The target is a putative pre-16S rRNA nuclease from Gammaproteobacteria: MGNIMTTILAIDYGQKKIGLAVGQMITQTAQPLDVIFIKGDFWLKINKIFKEWQPAAVVIGEPKLADDTPHPLEKLIESFIFELKKRYNVKIYRENEAFTSFEASQYHTGANYNKPVDAHAAAIILESWMRANHA

The starting binder is a 119-residue nanobody (VHH): QVQLVESGGGLVQAGGSLRLSCAASGILSGISLMGWYRQAPGKERELVAGISTRYGDTYYADSVKGRFTISRDNAKNTVYLQMNSLKPEDTAVYYCAAWTRYDTDSDYWGQGTQVTVSS

The two are predicted to dock like this:
């Protein structure tokens, strides 16, 4: 139990759903976990994820804005971050890596690789974050 | 690097009010959220209130809604927490915190300011 204290949850946040991945800092590996729709029992499902994985931190991917124009997703992400901190007292990191989102799209050159893209995008976000923060 | 300096703590009787201030300085680009945490003796640190520096939205813990108001002076990079109708349960060290979009290693924290509410 004590040697899993570095489990990290990654989230690819969208308007209607989030993609989830979990990873371990020691191995610097991440795996896609699930996609959860933002409706109905959303927080019940999030609570189940936190209970099962007990992540030490959350990494949230967000798109980089080209011109500083307010983006609706950024506001929703900030509200979501506050709620996570309130509910779980968990450390939140933002992965400001448009390249991570671009990397996910590279797998979709006409193949069926984009299913379920949000969970795989979350895993890519997490691996990118772990490389930058563990070297 | 961001530096946060709290002020305004003190001793107050139940039912009273205090106003906390948090002045931010240093490299402030990328700060997207500021807020207040508190930690009472023997308890975990808890989020009390937050404000989006970009969008202006405010957020509150249920225990303080209707009593506390967070606000921001954009020109001074200062965040305020107006605490009204204080209760002994509000006794804690109050910490200002800031979260940047691009600094992934840590939230920034102030040194804390003691608030003590006597009955």
């Amino acid at each position: 139990m004590g040697n899993i204290m570095t489990t990290i949850l990654a989230i690819d946040y969208g308007q209607k759903k989030i993609g989830l991945a979990v990873g371990q800092m020691i191995t610097q590996t991440a795996q896609p976990l699930d996609v959860i729709f933002i409706k109905g029992d959303f927080w019940l499902k999030i609570n189940k994820i936190f209970k099962e994985w007990q992540p030490a931190a959350v990494v949230i991917g967000e798109p980089k804005l080209a011109d500083d124009t307010p983006h609706p997703l950024e506001k929703l992400i900030e509200s979501f971050i506050f709620e996570l901190k309130k509910r779980y007292n968990v450390k939140i990191y933002r992965e400001n890596e448009a390249f991570t989102s671009f990397e996910a799209s590279q797998y979709h050159t006409g193949a069926n690789y984009n299913k379920p893209v949000d969970a795989h995008a979350a895993a890519i976000i997490l691996e990118s974050w772990m490389r930058a923060n563990h070297a | 690097q961001v530096q946060l300096v709290e002020s305004g703590g003190g001793l107050v009787q139940a039912g009273g009010s205090l106003r906390l201030s948090c002045a931010a300085s240093g490299i402030l680009s990328g700060i997207s959220l500021m807020g207040w945490y508190r930690q009472a003796p023997g308890k975990e640190r808890e989020l009390v209130a937050g404000i989006s520096t970009r969008y202006g939205d405010t957020y509150y813990a249920d225990s303080v809604k209707g009593r506390f108001t967070i606000s921001r002076d954009n020109a001074k990079n200062t965040v305020y927490l107006q605490m009204n109708s204080l209760k002994p349960e509000d006794t804690a060290v109050y910490y200002c915190a800031a979260w940047t979009r691009y600094d992934t290693d840590s939230d920034y924290w102030g040194q804390g300011t003691q608030v003590t509410v006597s009955s």

Residues are numbered sequentially along each chain. The site spans a target helix carrying E74, K75, E78, S79, I81, F82 and K85, and a neighboring strand running from I92 to E95, with W129 and N133 on another helix nearby. The binder's CDR2 lies along the first helix, framework residue L47 rests on target F82 and K85, and CDR3 reaches toward the strand. All structures and binding effects here are computed estimates that only experiments could confirm.

## Variant 1: Y55I

Y55, in the binder's CDR2, lies against target E74, K75 and E78 and hydrogen-bonds to E74. With Y55I, predicted binding comes out weaker than for the starting design. The variant cannot be placed reliably on the target, so its contacts are unknown. A shorter, branched side chain probably covers these long helix residues less well than a flat ring.

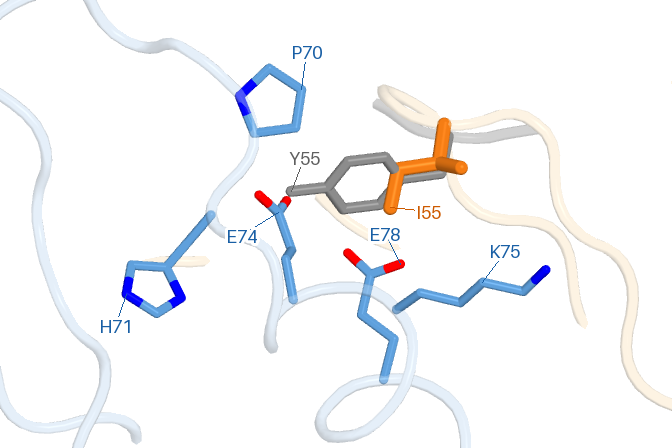
Y55I near target E74, K75 and E78, with the old side chain gray, the new one orange and target residues blue, as in all close-ups. Each close-up shows one of several predicted models, with close polar atoms joined by dashes; the description keeps to bonds found in a majority of the models.

## Variant 2: D105K and D107K

In CDR3, D105 only grazes target K91 and Y93, while D107 forms a salt bridge with target K85. The double mutation is predicted to lower affinity relative to the starting design. No dependable pose emerges. Placing lysines beside target lysines plausibly trades attraction for repulsion, though the two mutations cannot be judged separately.

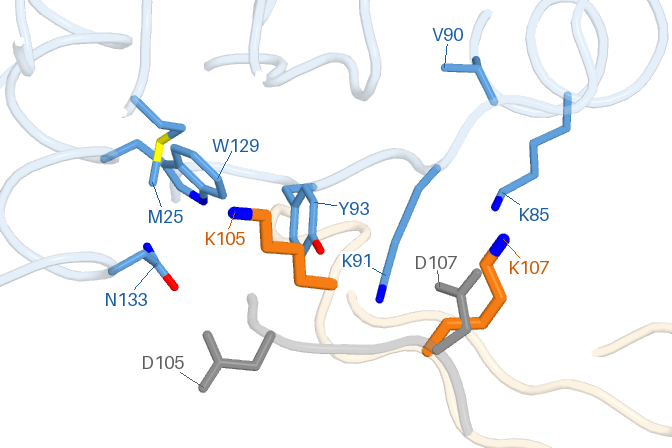
D105K and D107K laid onto the earlier design's pose, near target K85, K91 and Y93.

## Variant 3: Y102G, D103S and D105S

Binder Y102 rests on target N96, D103 has no lasting contact, and D105 brushes K91 and Y93. If these mutations were made, binding would probably be greatly improved, and this becomes the best design so far.

S103 now makes a backbone-to-backbone hydrogen bond with target R94, lies against E95 and bonds through its backbone to W129. G102 and S105 hardly touch the target, and binder R101 loses its salt bridge with target E62. Smaller, neutral residues may let CDR3 settle against the strand, but the credit belongs to the group.

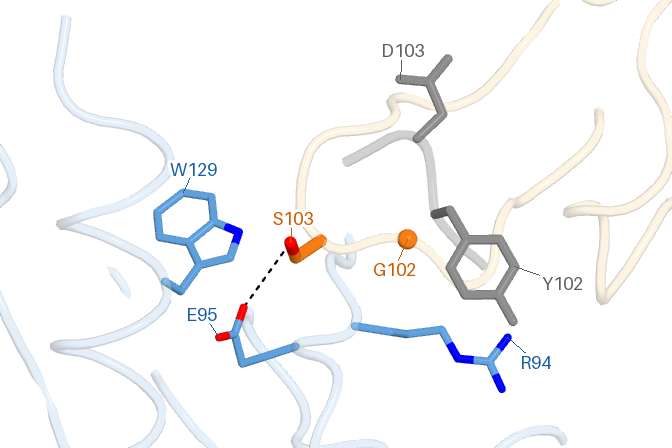
D103S and Y102G near target R94, E95 and W129, with the old binder laid onto the new pose.

## Variant 4: W99Y

In the best design so far, binder W99 leans on target K85. The short version for W99Y: likely better binding, so it is carried forward.

Y99 keeps that contact, fits against target I81 and I92, and hydrogen-bonds to the I92 backbone, restoring contacts that tryptophan has in the starting design. Binder G102 also pairs with the backbone of target R94, although Y55 loses its bond to E74. Tyrosine appears to suit the repositioned loop, offering a ring to the isoleucines and a hydroxyl to the strand.

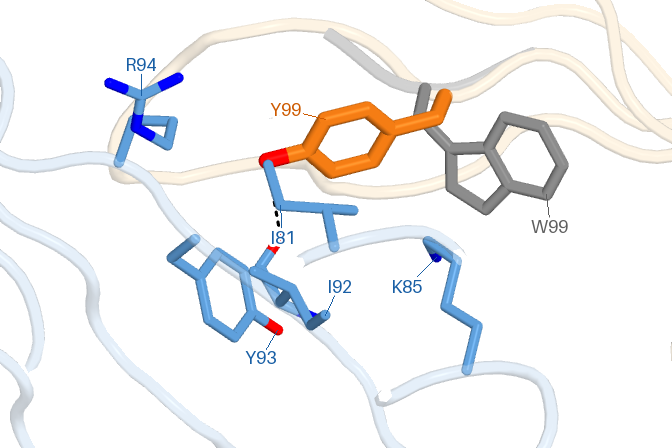
W99Y beside target I81, K85 and I92.

## Variant 5: Y99F

Binder Y99 touches target I81, K85 and I92 and bonds to the I92 backbone. The Y99F substitution sharply reduces predicted affinity, and tyrosine stays.

F99 retains only the K85 contact, and binder D107 loses its salt bridge with that lysine. Since the mutation removes just a hydroxyl, the hydrogen bond probably anchors the ring and helps position the rest of CDR3.

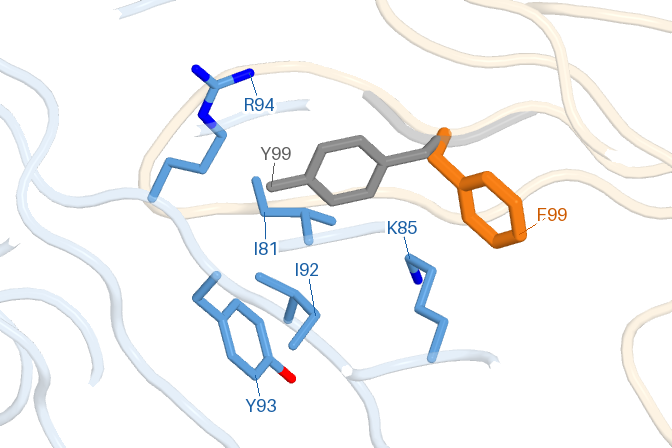
Y99F beside target I81, K85 and I92.

## Variant 6: G50D

G50, in CDR2, makes only glancing contact with target F82. Introducing G50D greatly decreases predicted affinity compared with the best design so far. There is no trustworthy pose to inspect. One possibility is that the short aspartate holds its charge against the hydrophobic ring, shielded from water and out of reach of a partner.

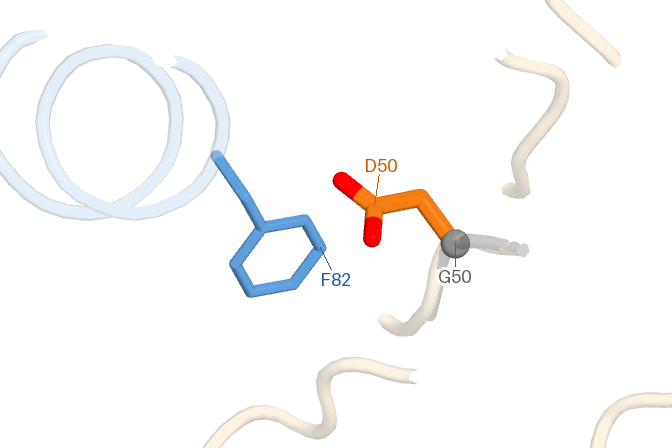
G50D laid onto the earlier design's pose, next to target F82.

## Variant 7: Y55N, G102P and S106R

Binder Y55 covers target E74, K75 and E78, G102 pairs with the R94 backbone, and S106 sits against Y93. With all three mutations, predicted binding comes out much weaker than for the best design so far.

The placement is too uncertain to read contacts from, and any mutation could be responsible. Asparagine gives up the ring, proline lacks a backbone NH and constrains the loop, and arginine adds bulk and positive charge near target K91.

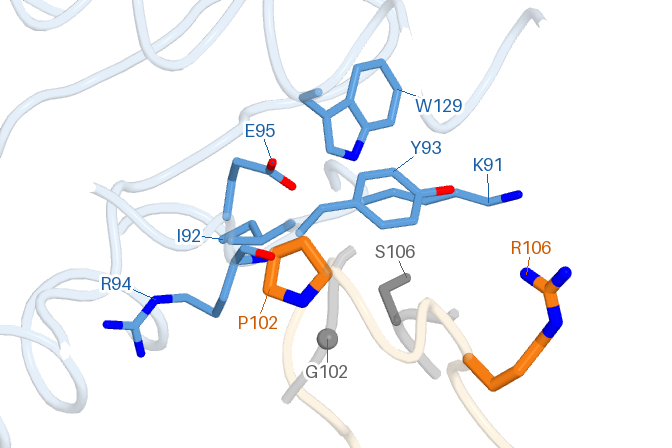
G102P and S106R laid onto the earlier design's pose, near target K91, Y93 and R94.

## Variant 8: G102Y

This mutation restores the starting tyrosine where binder G102 bonds, backbone to backbone, with target R94. G102Y is predicted to be affinity-lowering and is not kept.

Y102 merely skims target E62 and N96. The R94 pairing disappears, as does the backbone bond from binder S103 to target N133. A large side chain here seems to keep the loop from lying close to the strand.

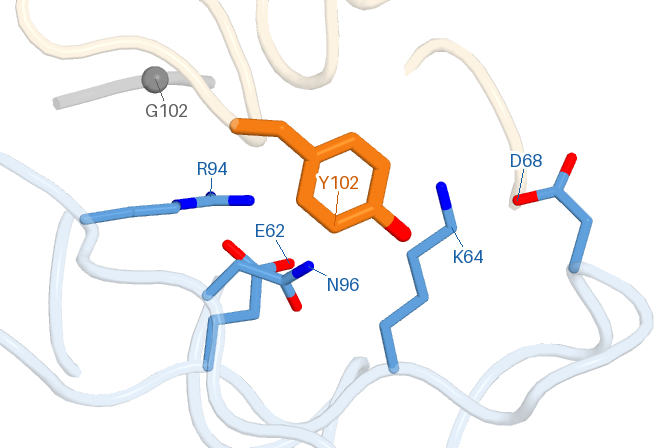
G102Y near target E62, R94 and N96.

## Variant 9: Y99L and S106G

Binder Y99 sits among target I81, K85 and I92, bonded to the I92 backbone, while S106 touches Y93. If both mutations were made, binding would probably be severely compromised, so neither is retained.

L99 still meets both isoleucines but makes no hydrogen bond, and G106 scarcely reaches the strand. Binder residues 102 and 103 both lose their pairing with target R94. This agrees with Y99F in suggesting that hydrophobic contact alone is insufficient, although S106G may share the blame.

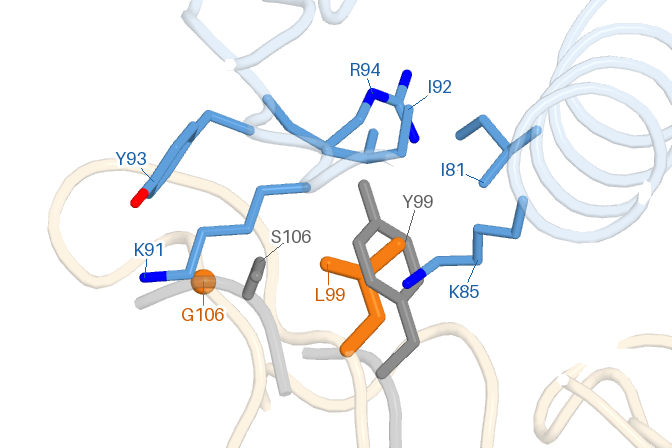
Y99L and S106G near target I81, K85, I92 and Y93.

## Variant 10: S103G

Binder S103 uses its backbone to hydrogen-bond with target R94, W129 and N133. The short version for S103G: likely worse binding than the best design so far.

G103 keeps the bonds to R94 and W129 but not to N133. Even contacts made through the backbone can depend on the side chain: glycine's extra flexibility may make the bound loop shape costlier to adopt.

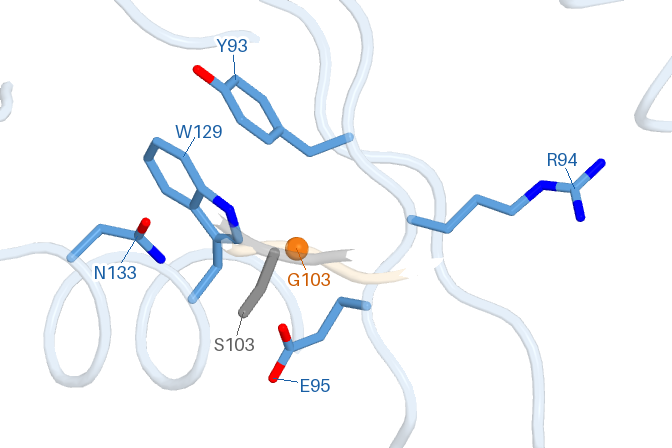
S103G near target R94, W129 and N133.

## Variant 11: G102S

Binder G102 contributes a backbone pairing with target R94. The G102S substitution enhances predicted affinity, giving a new best design so far.

S102 preserves that pairing. Binder S106 now lies against target K91 and bonds to the I92 backbone, and R54 meets target P70, while R101 loses a salt bridge with target E74. Serine gains no contact of its own, so it may work by steadying the loop without tyrosine's bulk.

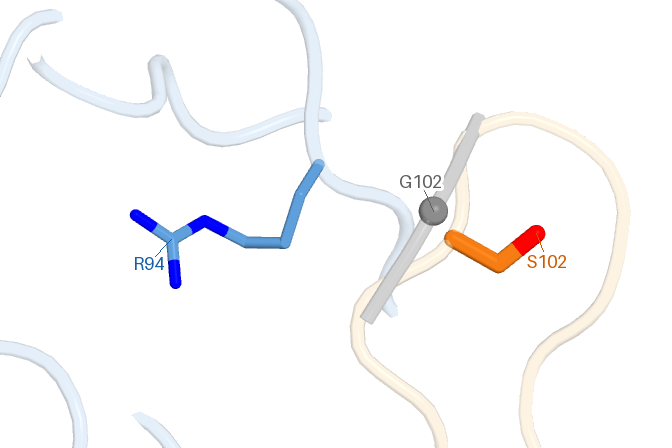
G102S next to target R94.

## Variant 12: S106I

Binder S106 rests on target K91 and hydrogen-bonds to the I92 backbone. Introducing S106I decreases predicted affinity, so serine remains.

I106 has no persistent contact with the target. Isoleucine cannot supply a side-chain hydrogen bond, and its branched bulk probably fits poorly against the polar edge of the strand.

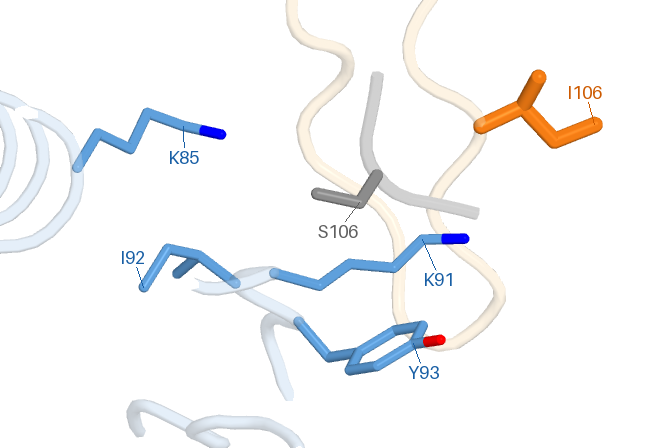
S106I near target K91 and I92.

## Variant 13: S103K

In the current design, the backbone of binder S103 bonds to target W129 and N133. With S103K, predicted binding comes out about equal to the best design so far, which is left as it is.

K103 lies along target E95 and forms a salt bridge with it, keeping the W129 bond but losing the one to N133. These changes may offset each other, and an exposed salt bridge often adds little because water competes for both charges.

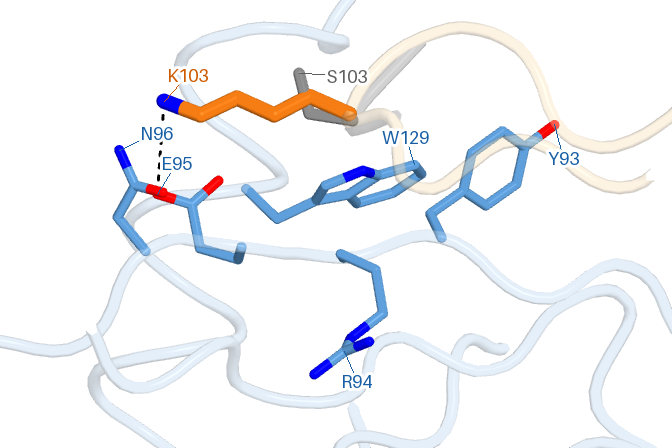
S103K near target E95 and W129.

## Variant 14: R101P

Binder R101 is by now only lightly in touch with target E62 and R94. R101P is predicted to be roughly affinity-preserving and is not carried forward.

P101 nestles against R94, while binder S106 slips off target K91. The arginine's charge appears dispensable in this design, and the loop seems able to accommodate proline here.

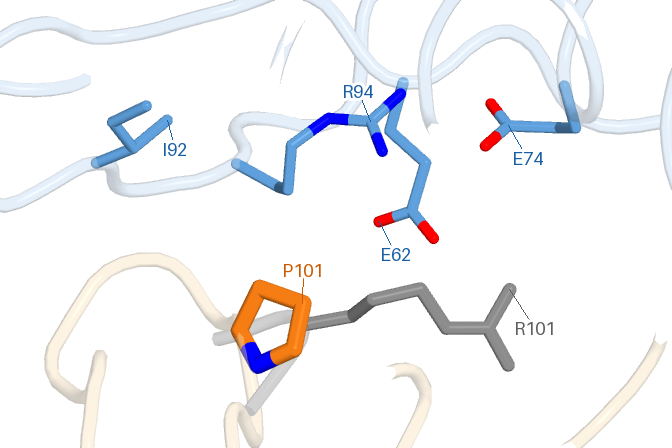
R101P near target E62 and R94.

## Variant 15: S32T, S103W and T104R

S32, in CDR1, grazes target E78. In CDR3, S103 bonds to target W129 and N133, and T104 brushes Y93 and N133. If these mutations were made, binding would probably be far weaker than for the best design so far.

W103 leans on target A132 and N133 without the former backbone bonds, while T32 and R104 remain marginal. Binder S102 loses its pairing with target R94, and S106 its bond to I92. The added bulk may lever CDR3 off the strand, though no single mutation is isolated.

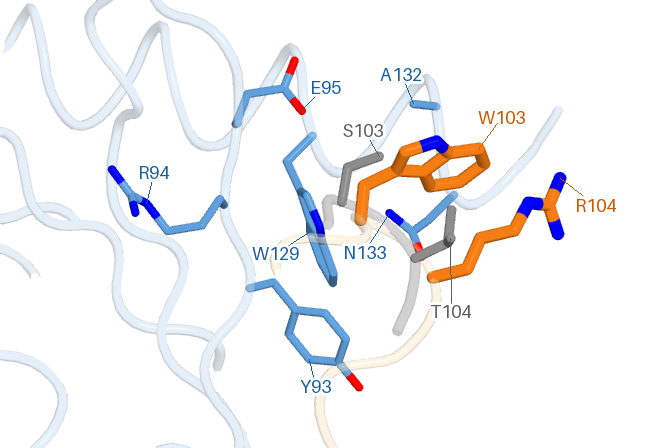
S103W and T104R near target Y93, W129, A132 and N133.

## Variant 16: G50E and T53V

In CDR2, G50 hardly reaches target F82, and T53 has no stable contact. The short version for G50E with T53V: likely better binding, and both are adopted.

E50 lies across F82 and forms a salt bridge with target K85, and binder S32 gains a hydrogen bond to target E78. V53 stays out of contact. Compared with aspartate, glutamate's extra methylene may let it cover the ring and carry its charge on to the lysine. That makes G50E the likelier contributor, but an indirect effect of T53V cannot be excluded.

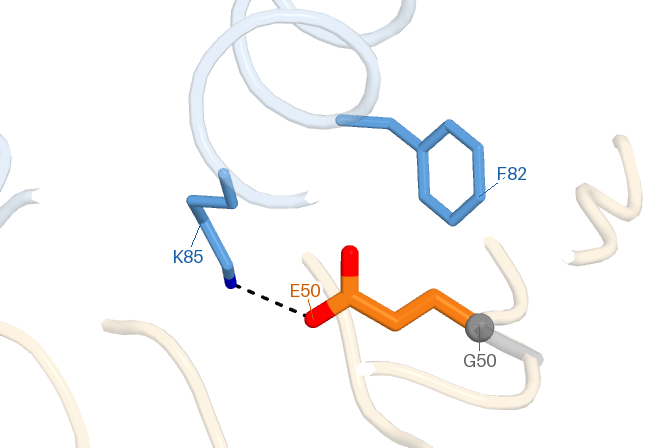
G50E beside target F82 and K85.

## Variant 17: D107E

Binder D107 forms a salt bridge with target K85. The D107E substitution reduces predicted affinity relative to the best design so far, so aspartate stays.

E107 finds no steady partner, and neighboring S106 loses its bond to the target I92 backbone. The charge is unchanged, so the longer side chain probably misplaces the carboxylate and disturbs the loop.

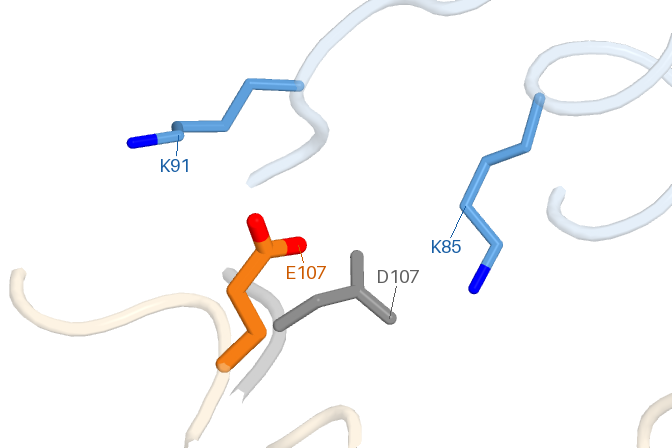
D107E near target K85 and K91.

## The final design

The best design overall is variant 16: QVQLVESGGGLVQAGGSLRLSCAASGILSGISLMGWYRQAPGKERELVAEISVRYGDTYYADSVKGRFTISRDNAKNTVYLQMNSLKPEDTAVYYCAAYTRSSTSSDYWGQGTQVTVSS

It differs from the start by G50E, T53V, W99Y, Y102S, D103S and D105S. Its predicted binding is far stronger, and its interface is modelled with confidence.

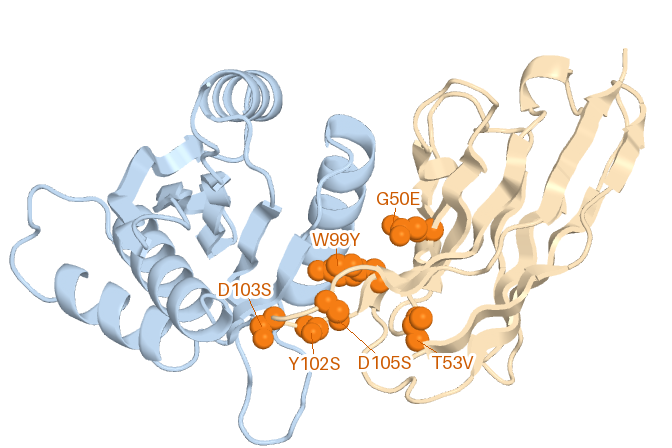
The final complex, with the target pale blue, the binder pale orange and side chains that differ from the start as orange spheres.

## What this target wants from a binder

The predictions favor a CDR3 that lies closely along the target strand. Binder position 99 does best with tyrosine, whose ring meets target I81 and I92 while its hydroxyl reaches the I92 backbone. Serines at 102 and 103 support backbone pairing with target R94, and serine at 106 adds another bond to I92. Position 101 tolerates proline, and 103 tolerates lysine.

On the helix, the models favor acids of the right length around target K85: aspartate at binder 107 and, with T53V alongside, glutamate at 50. Tyrosine is preferred at 55, over target K75 and E78. Binder L47 and Y59 on target F82, S52 bonded to E78 and D57 paired with K75 complete this face, though none of these is varied.

The predictions argue against losing the hydroxyl at 99, tyrosine at 102, glycine at 103, isoleucine at 55 or 106, and interchanging the acids at 50 and 107. Less certainly, since the evidence comes from combined mutations, they disfavor lysines at 105 and 107 and added bulk at 103 and 104.